# Tuning a nanobody against a DUF501 protein

The target was a DUF501 domain-containing protein from Halobacteroidaceae, possibly just one domain of the full protein. Its site was made mostly of loops, with hydrophobic patches among acidic and basic side chains.

Target sequence: MKCTKRDLEILEKQLGRKPRNVVEIATRCKNTNPQVIVTSPILEKKDSVGIFPTTFWLACPELNYRISKLESKGLVQEIQDEILSDEELSRQLEEAHKNYANYRLNLVDKDRLEELKSNNYGQYKVLKDSGVGGILEFDGIKCLHTHYAHYLVDKINPVGKKVDELLVEEYGTTEIEECCVDCSSSEED

Starting nanobody (VHH, 125 residues): EVQLVESGGGVVQPGGSLRLSCAASGFTFSRYNMSWVRQAPGKGPEWVSSIGWSGRSTLYADSVKGRFTISRDNSKNTLYLQMNSLRPEDTALYYCARDFGFYVDPFGDEYSGHSSQGTLVTVSS

Backbone model:
Amino acid sequence: MKCTKRDLEILEKQLGRKPRNVVEIATRCKNTNPQVIVTSPILEKKDSVGIFPTTFWLACPELNYRISKLESKGLVQEIQDEILSDEELSRQLEEAHKNYANYRLNLVDKDRLEELKSNNYGQYKVLKDSGVGGILEFDGIKCLHTHYAHYLVDKINPVGKKVDELLVEEYGTTEIEECCVDCSSSEED
Amino acid sequence: EVQLVESGGGVVQPGGSLRLSCAASGFTFSRYNMSWVRQAPGKGPEWVSSIGWSGRSTLYADSVKGRFTISRDNSKNTLYLQMNSLRPEDTALYYCARDFGFYVDPFGDEYSGHSSQGTLVTVSS
């Protein structure tokens, strides 16, 4: 989905700072505001290049809040343990990490990749081979936010699926009804 | 609050060895990749090595491969860098970082997890 000038204005309010490196809006909430955004894995800097292995970002403030509450209950470890105890879920987690890495790699210009391979091998390996959120070992998870953002874009992430189920169990829905930034309350912050 | 405290730096002759340590607190250490980054006088940060959350996967910059060994002890929340066959060009301020140290929040300019003073390694020729 194209990222408009208005989308960037909404994102600034959602994030509390100026967005940059946004490639597109991957998903939108019911109120048509950005929900998941795609960032370029490459940030051009004055004398160098920065990289971001995290490609799908959850922009919705209320979803971020709800998922943070799940994390505070220790559910990252519980979900990891559940997935690793099931051979099929473990396979799905590995596949999700590979899918993520492939998507991220396809956002990078081929000439830039070759340059990194020659001149900054660590950055190259991270872009090519790390998984969701940059994790190096695919039987682990770092945080639920990143996995859920991936799940909202491509339903193959088993961690994200579990988060989705827990959100429905706790809140009855994963849809955010209230307008986060541009309705009658956006000026008050 | 993420806290990373480096130690083990010093002055050594070329060919010498040092072992750096990084004590971590304020986050679940065992869930994150960890890295060593160095900054030579007058230069920008340079990634040195990274290690996966369990310690099974390691990555090294070409300039240190075969000479440096990264490791971690999750029971002690501690990251290590064994540096052998040190060269004058290894002279730098060394610090550890959560994840890769060249992470930039796409909405900010800071290295992720870098909140320390580092430990100075000087290799005198």

Every verdict on binding came from a computed assessment of a modelled interface, so neither structures nor outcomes were measured. Numbering is sequential along each chain. All mutations were in the binder, and each round started from the parent, the best design up to that point.

## CDR2 and the hydrophobic contacts of CDR3

Round 1 was W53P+S54R+V104L. In CDR2, W53 lay against target I135, E137, D139 and G140, and both it and S54 hydrogen-bonded to target E137. In CDR3, V104 rested on target F52. Predicted affinity increased, and this became the parent. Binder P53 still touched target I135 and E137, R54 formed a salt bridge with target D139, and L104 only grazed the target. Pairing arginine with an acidic loop plausibly helped, although no mutation was isolated.

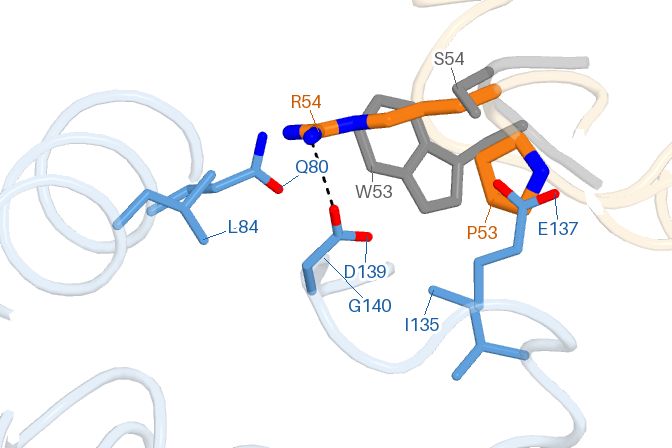
W53P and S54R near target I135, E137 and D139, with old side chains gray, new ones orange and target residues blue. Only one of the repeated predictions is pictured each time, with dashes for its possible hydrogen bonds; the text goes by what most predictions agree on, which may be fewer bonds.

Round 2 tried N33S+D105I+F107L. CDR1's N33 hydrogen-bonded to the backbone of target G134 and L136, D105 paired with target R17, and F107 covered target L15, R17, I37, T39 and W57. The set was predicted to be very harmful. The binder could not be placed reliably, leaving no contacts to show which mutation was responsible.

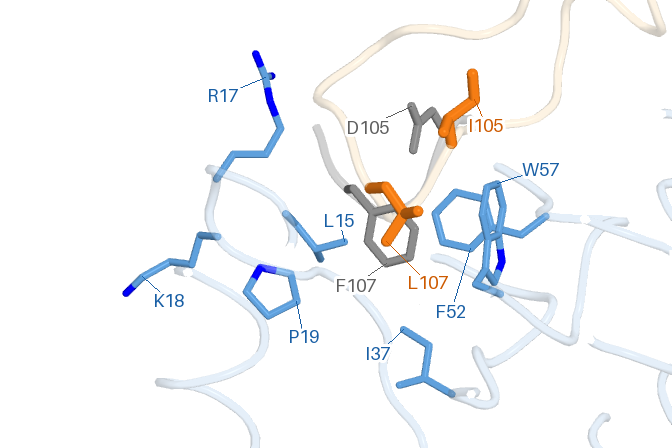
F107L and D105I beside target L15, R17, I37 and W57.

In round 3, F100W enlarged a CDR3 ring that sat against target P53, V126, G134 and L136. It was predicted to diminish binding. Tryptophan gained a hydrogen bond to the backbone of target G134 but lost target P53, and binder F107 came away from target T39. The bigger ring probably fitted this patch less well.

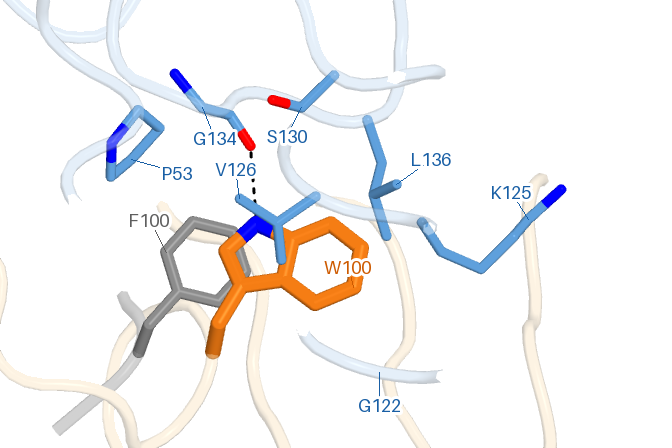
F100W among target P53, V126, G134 and L136.

Round 4, F107D, put a charge where the ring had met target L15, R17, I37, T39 and W57. The swap was predicted to be harmless, and the parent stayed. Aspartate gave up the hydrophobic contacts but formed a salt bridge with target R17, which may have compensated.

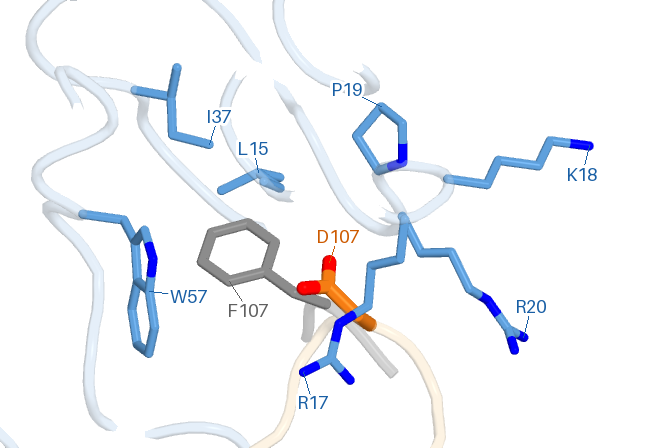
F107D with target L15, R17, I37 and W57.

## CDR1 and the charged contacts

Round 5 combined R31Y+D99E+P106Y. CDR1's R31 touched target V76 and K142 and hydrogen-bonded to Q77. Binder D99 paired with target K142, while P106 rested on target T39, F52 and W57. Predicted affinity decreased. Binder E99 preserved the salt bridge, but Y31 kept only target V76, and Y106 moved to target L43 and K45, its backbone bonding to target R20. Either tyrosine could have cost useful packing, but the effects could not be separated.

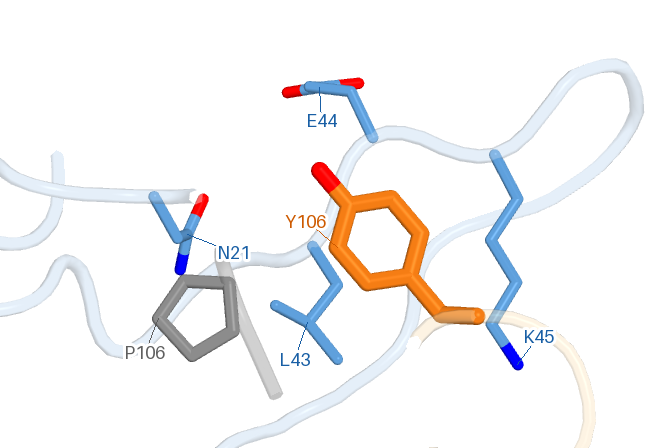
P106Y near target L43 and K45, with the old binder superimposed on the new pose.

Round 6 made R31K+R54S+L104V. In the parent, R31 reached target V76, Q77 and K142, R54 paired with target D139, and L104 skimmed target K45 and F52. Together, the mutations were predicted to destabilize the complex severely. Binder K31 retained only the bond to target Q77, S54 bonded to target E137, and V104 met target L43 and F52. The salt bridges from binder positions 54 and 105 both disappeared, which may account for part of the drop.

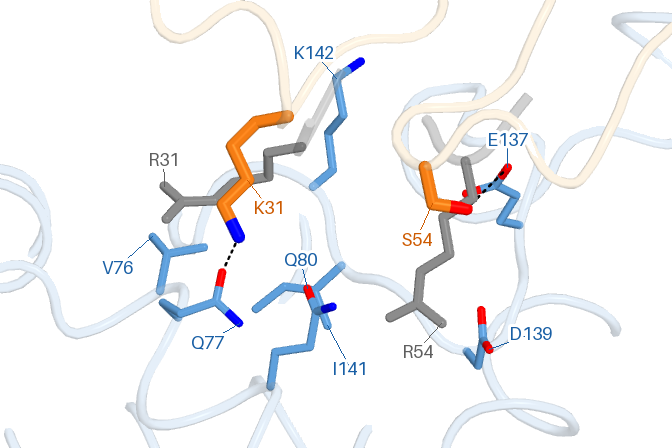
R31K and R54S alongside target V76, Q77, E137 and D139.

Round 7 tested D105M, removing the aspartate that paired with target R17. Predicted affinity hardly moved, so the parent was retained. Methionine leaned on target W57 instead, suggesting that nonpolar contact could stand in for this salt bridge.

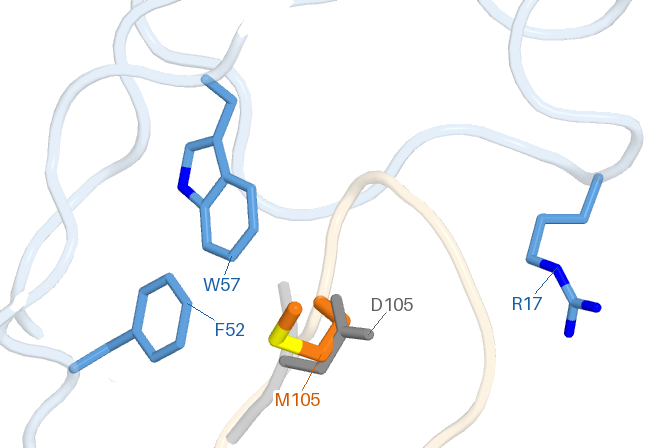
D105M near target R17, F52 and W57.

## CDR3 and the target loop from G134 to K142

Round 8 was P106M, at the proline lying on target T39, F52 and W57. This was predicted to boost binding and was carried forward. Methionine reached target L15, P19 and W57 and made a main-chain hydrogen bond with target R20, while binder F102 gained target G122 and V126. A flexible hydrophobic side chain likely suited the patch. Replacing proline also frees a backbone NH, though round 5's tyrosine had bonded to target R20 too, in a set that fared worse.

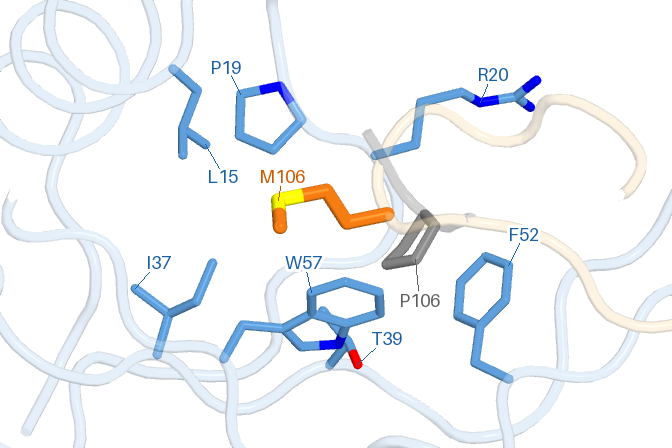
P106M among target L15, P19, R20 and W57.

In round 9, D99W replaced the aspartate paired with target K142. Predicted affinity fell sharply. Tryptophan touched target I135 and K142, but the salt bridge was gone, and binder R31 and Y32 lost their contact with that lysine. Since glutamate had preserved the bridge, the likely problems were lost charge and added bulk.

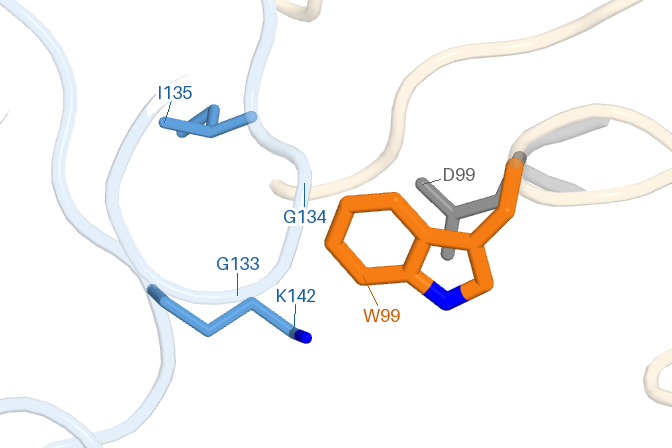
D99W next to target I135 and K142.

Round 10, F102Y, added a hydroxyl to a ring nestled against target I51, G122, Q123 and V126. It was predicted to be harmful. Tyrosine lay on target G50, I51 and F52, away from the helix, and binder L104 lost a main-chain bond to target I51. The polar tip may have been hard to accommodate in the original spot.

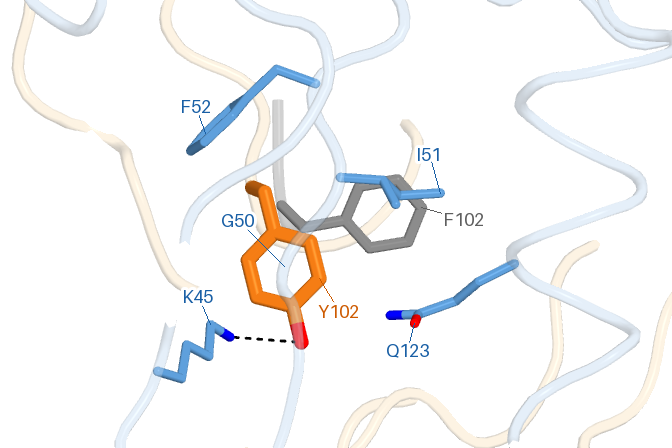
F102Y near target G50, I51 and F52, with the old binder overlaid on the new pose.

Round 11 tried N33L. The asparagine touched target I135 and L136 and hydrogen-bonded to the backbone of G134 and L136. A large decrease in predicted affinity followed, with no dependable pose. Leucine is similar in size but has no side-chain hydrogen-bonding groups, so the amide probably mattered. Its loss might also explain round 2.

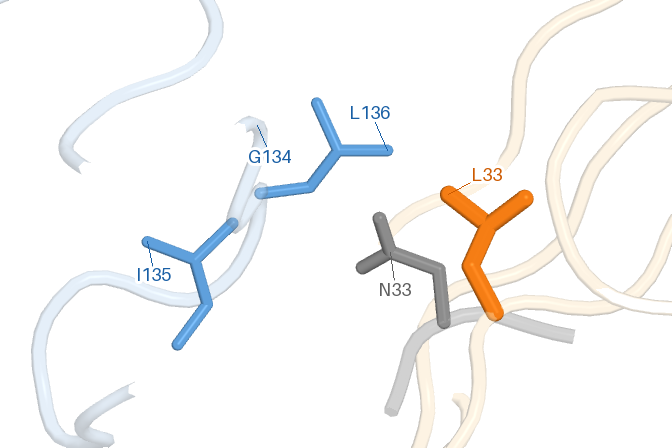
N33L facing target G134, I135 and L136.

Round 12, F100L, shrank the residue then contacting target G122, V126 and L136. The mutation was predicted to destabilize the complex. Leucine held on to target V126 and L136 but no longer reached G122. With tryptophan also worse, phenylalanine seemed the closest fit of the three.

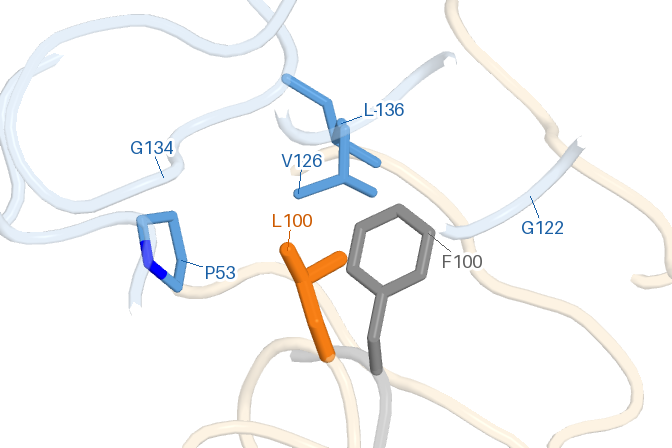
F100L with target G122, V126 and L136.

## The flanks of CDR2 and CDR3

Round 13 was L59Y, just past CDR2, where leucine touched target K125 and L136. It was predicted to be helpful and joined the parent. Tyrosine kept both contacts, added target V126 and D129, and hydrogen-bonded to D129. The pose shifted, with binder Y32 bonding to the backbone of target K142 and binder W47 gaining target Q123 and V126. A ring with a polar tip apparently suited this partly charged helix, though the shift may have contributed too.

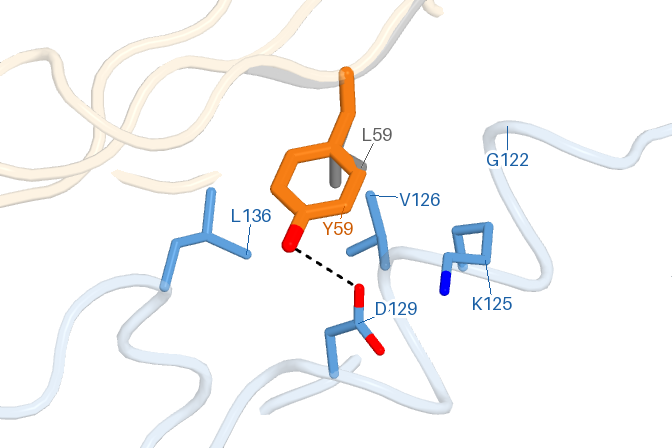
L59Y beside target K125, V126, D129 and L136, with the old binder superimposed on the new pose.

Round 14 combined P53L+R56G+L104I. Binder P53 sat on target I135 and E137, R56 paired with target D139, and L104 contacted target F52 and T54. The trio was predicted to diminish binding greatly. Binder L53 touched target I135 and G140, and I104 met target L43 and F52. Glycine kept a backbone bond to target E137 but lost the salt bridge, while binder R31 and Y32 let go of target K142. Those losses were plausible causes, though no single mutation could be blamed.

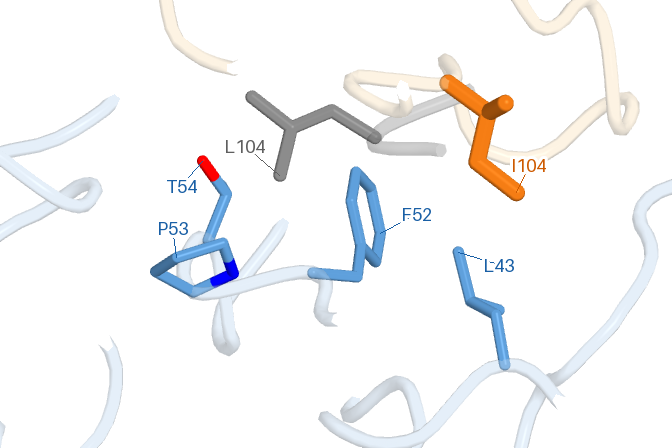
L104I near target L43, F52 and T54.

In round 15, G108Q added a side chain where glycine had only brushed target R20. Predicted binding was essentially unchanged, and the mutation was not kept. Glutamine merely grazed target R17, as might be expected at the rim of an interface.

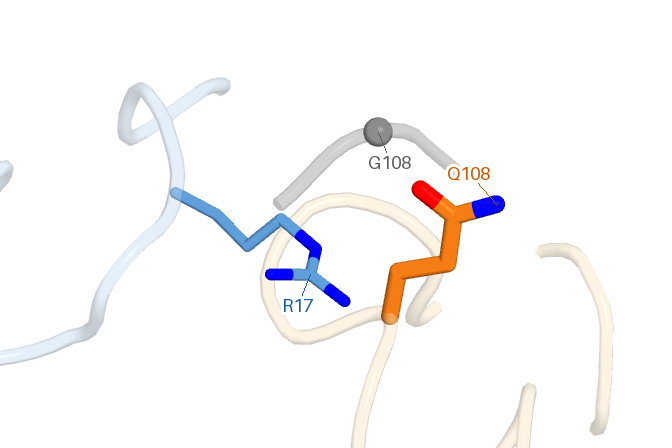
G108Q and target R17, with the old binder overlaid on the new pose.

Round 16 tested L104V alone, shortening the leucine on target F52 and T54. This was predicted to be harmless, and the parent kept leucine. Valine made only glancing contact with target F52 and W57. That tolerance suggested the other mutations drove rounds 1 and 6, although the parent had changed since then.

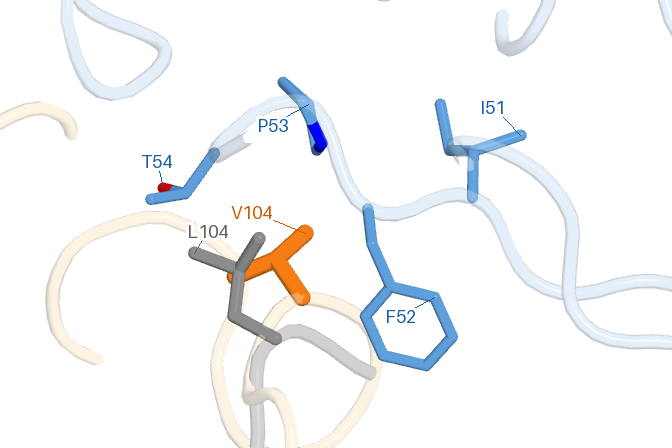
L104V beside target F52 and T54.

Round 17 made G52E+S57R+F102W. Binder G52 lay just within reach of target L136 and E137, S57 hydrogen-bonded to both, and F102 by then only skimmed target K45 and F52. Predicted affinity dropped steeply, and no trustworthy pose emerged. All three residues grew, so crowding was possible, as was repulsion between the new glutamate and target E137, but there were no contacts to confirm either.

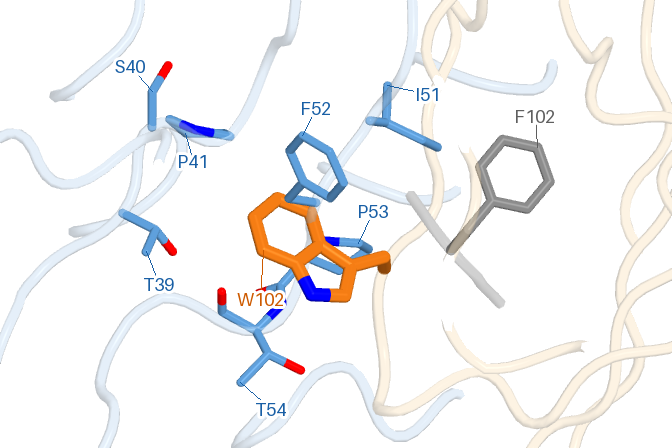
F102W near target I51, F52 and P53, with the variant placed on the earlier design's pose.

## The interface as a whole

The best design came from round 13 and carried W53P+S54R+L59Y+V104L+P106M. Its interface was modelled with confidence, and its predicted binding was far better than that of the starting nanobody.

Final sequence: EVQLVESGGGVVQPGGSLRLSCAASGFTFSRYNMSWVRQAPGKGPEWVSSIGPRGRSTYYADSVKGRFTISRDNSKNTLYLQMNSLRPEDTALYYCARDFGFYLDMFGDEYSGHSSQGTLVTVSS

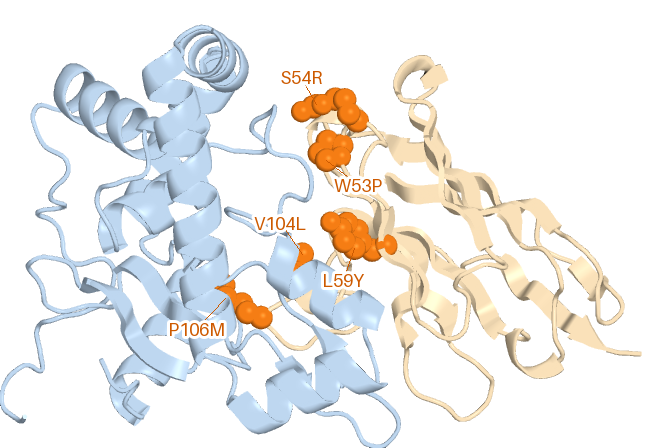
The final complex, with the target pale blue, the binder pale orange and side chains that differ from the start as orange spheres.

Along the target loop from G134 to K142, the predictions favored matched polar groups: binder N33 to bond with the backbone, an acid at binder 99 for target K142, and arginines at binder 54 and 56 for target D139. The arginines, like binder P53, were only tested alongside other mutations. On the more hydrophobic surfaces, they favored phenylalanine at binder 100 and 102, tyrosine at 59 to reach target V126 and D129, and methionine at 106 against target L15, I37 and W57.

Binder positions 104, 105, 107 and 108 each tolerated the single mutation tried there. The predictions argued against trading the amide at binder 33 or the acid at 99 for a hydrophobic group, resizing F100, or adding a hydroxyl to F102.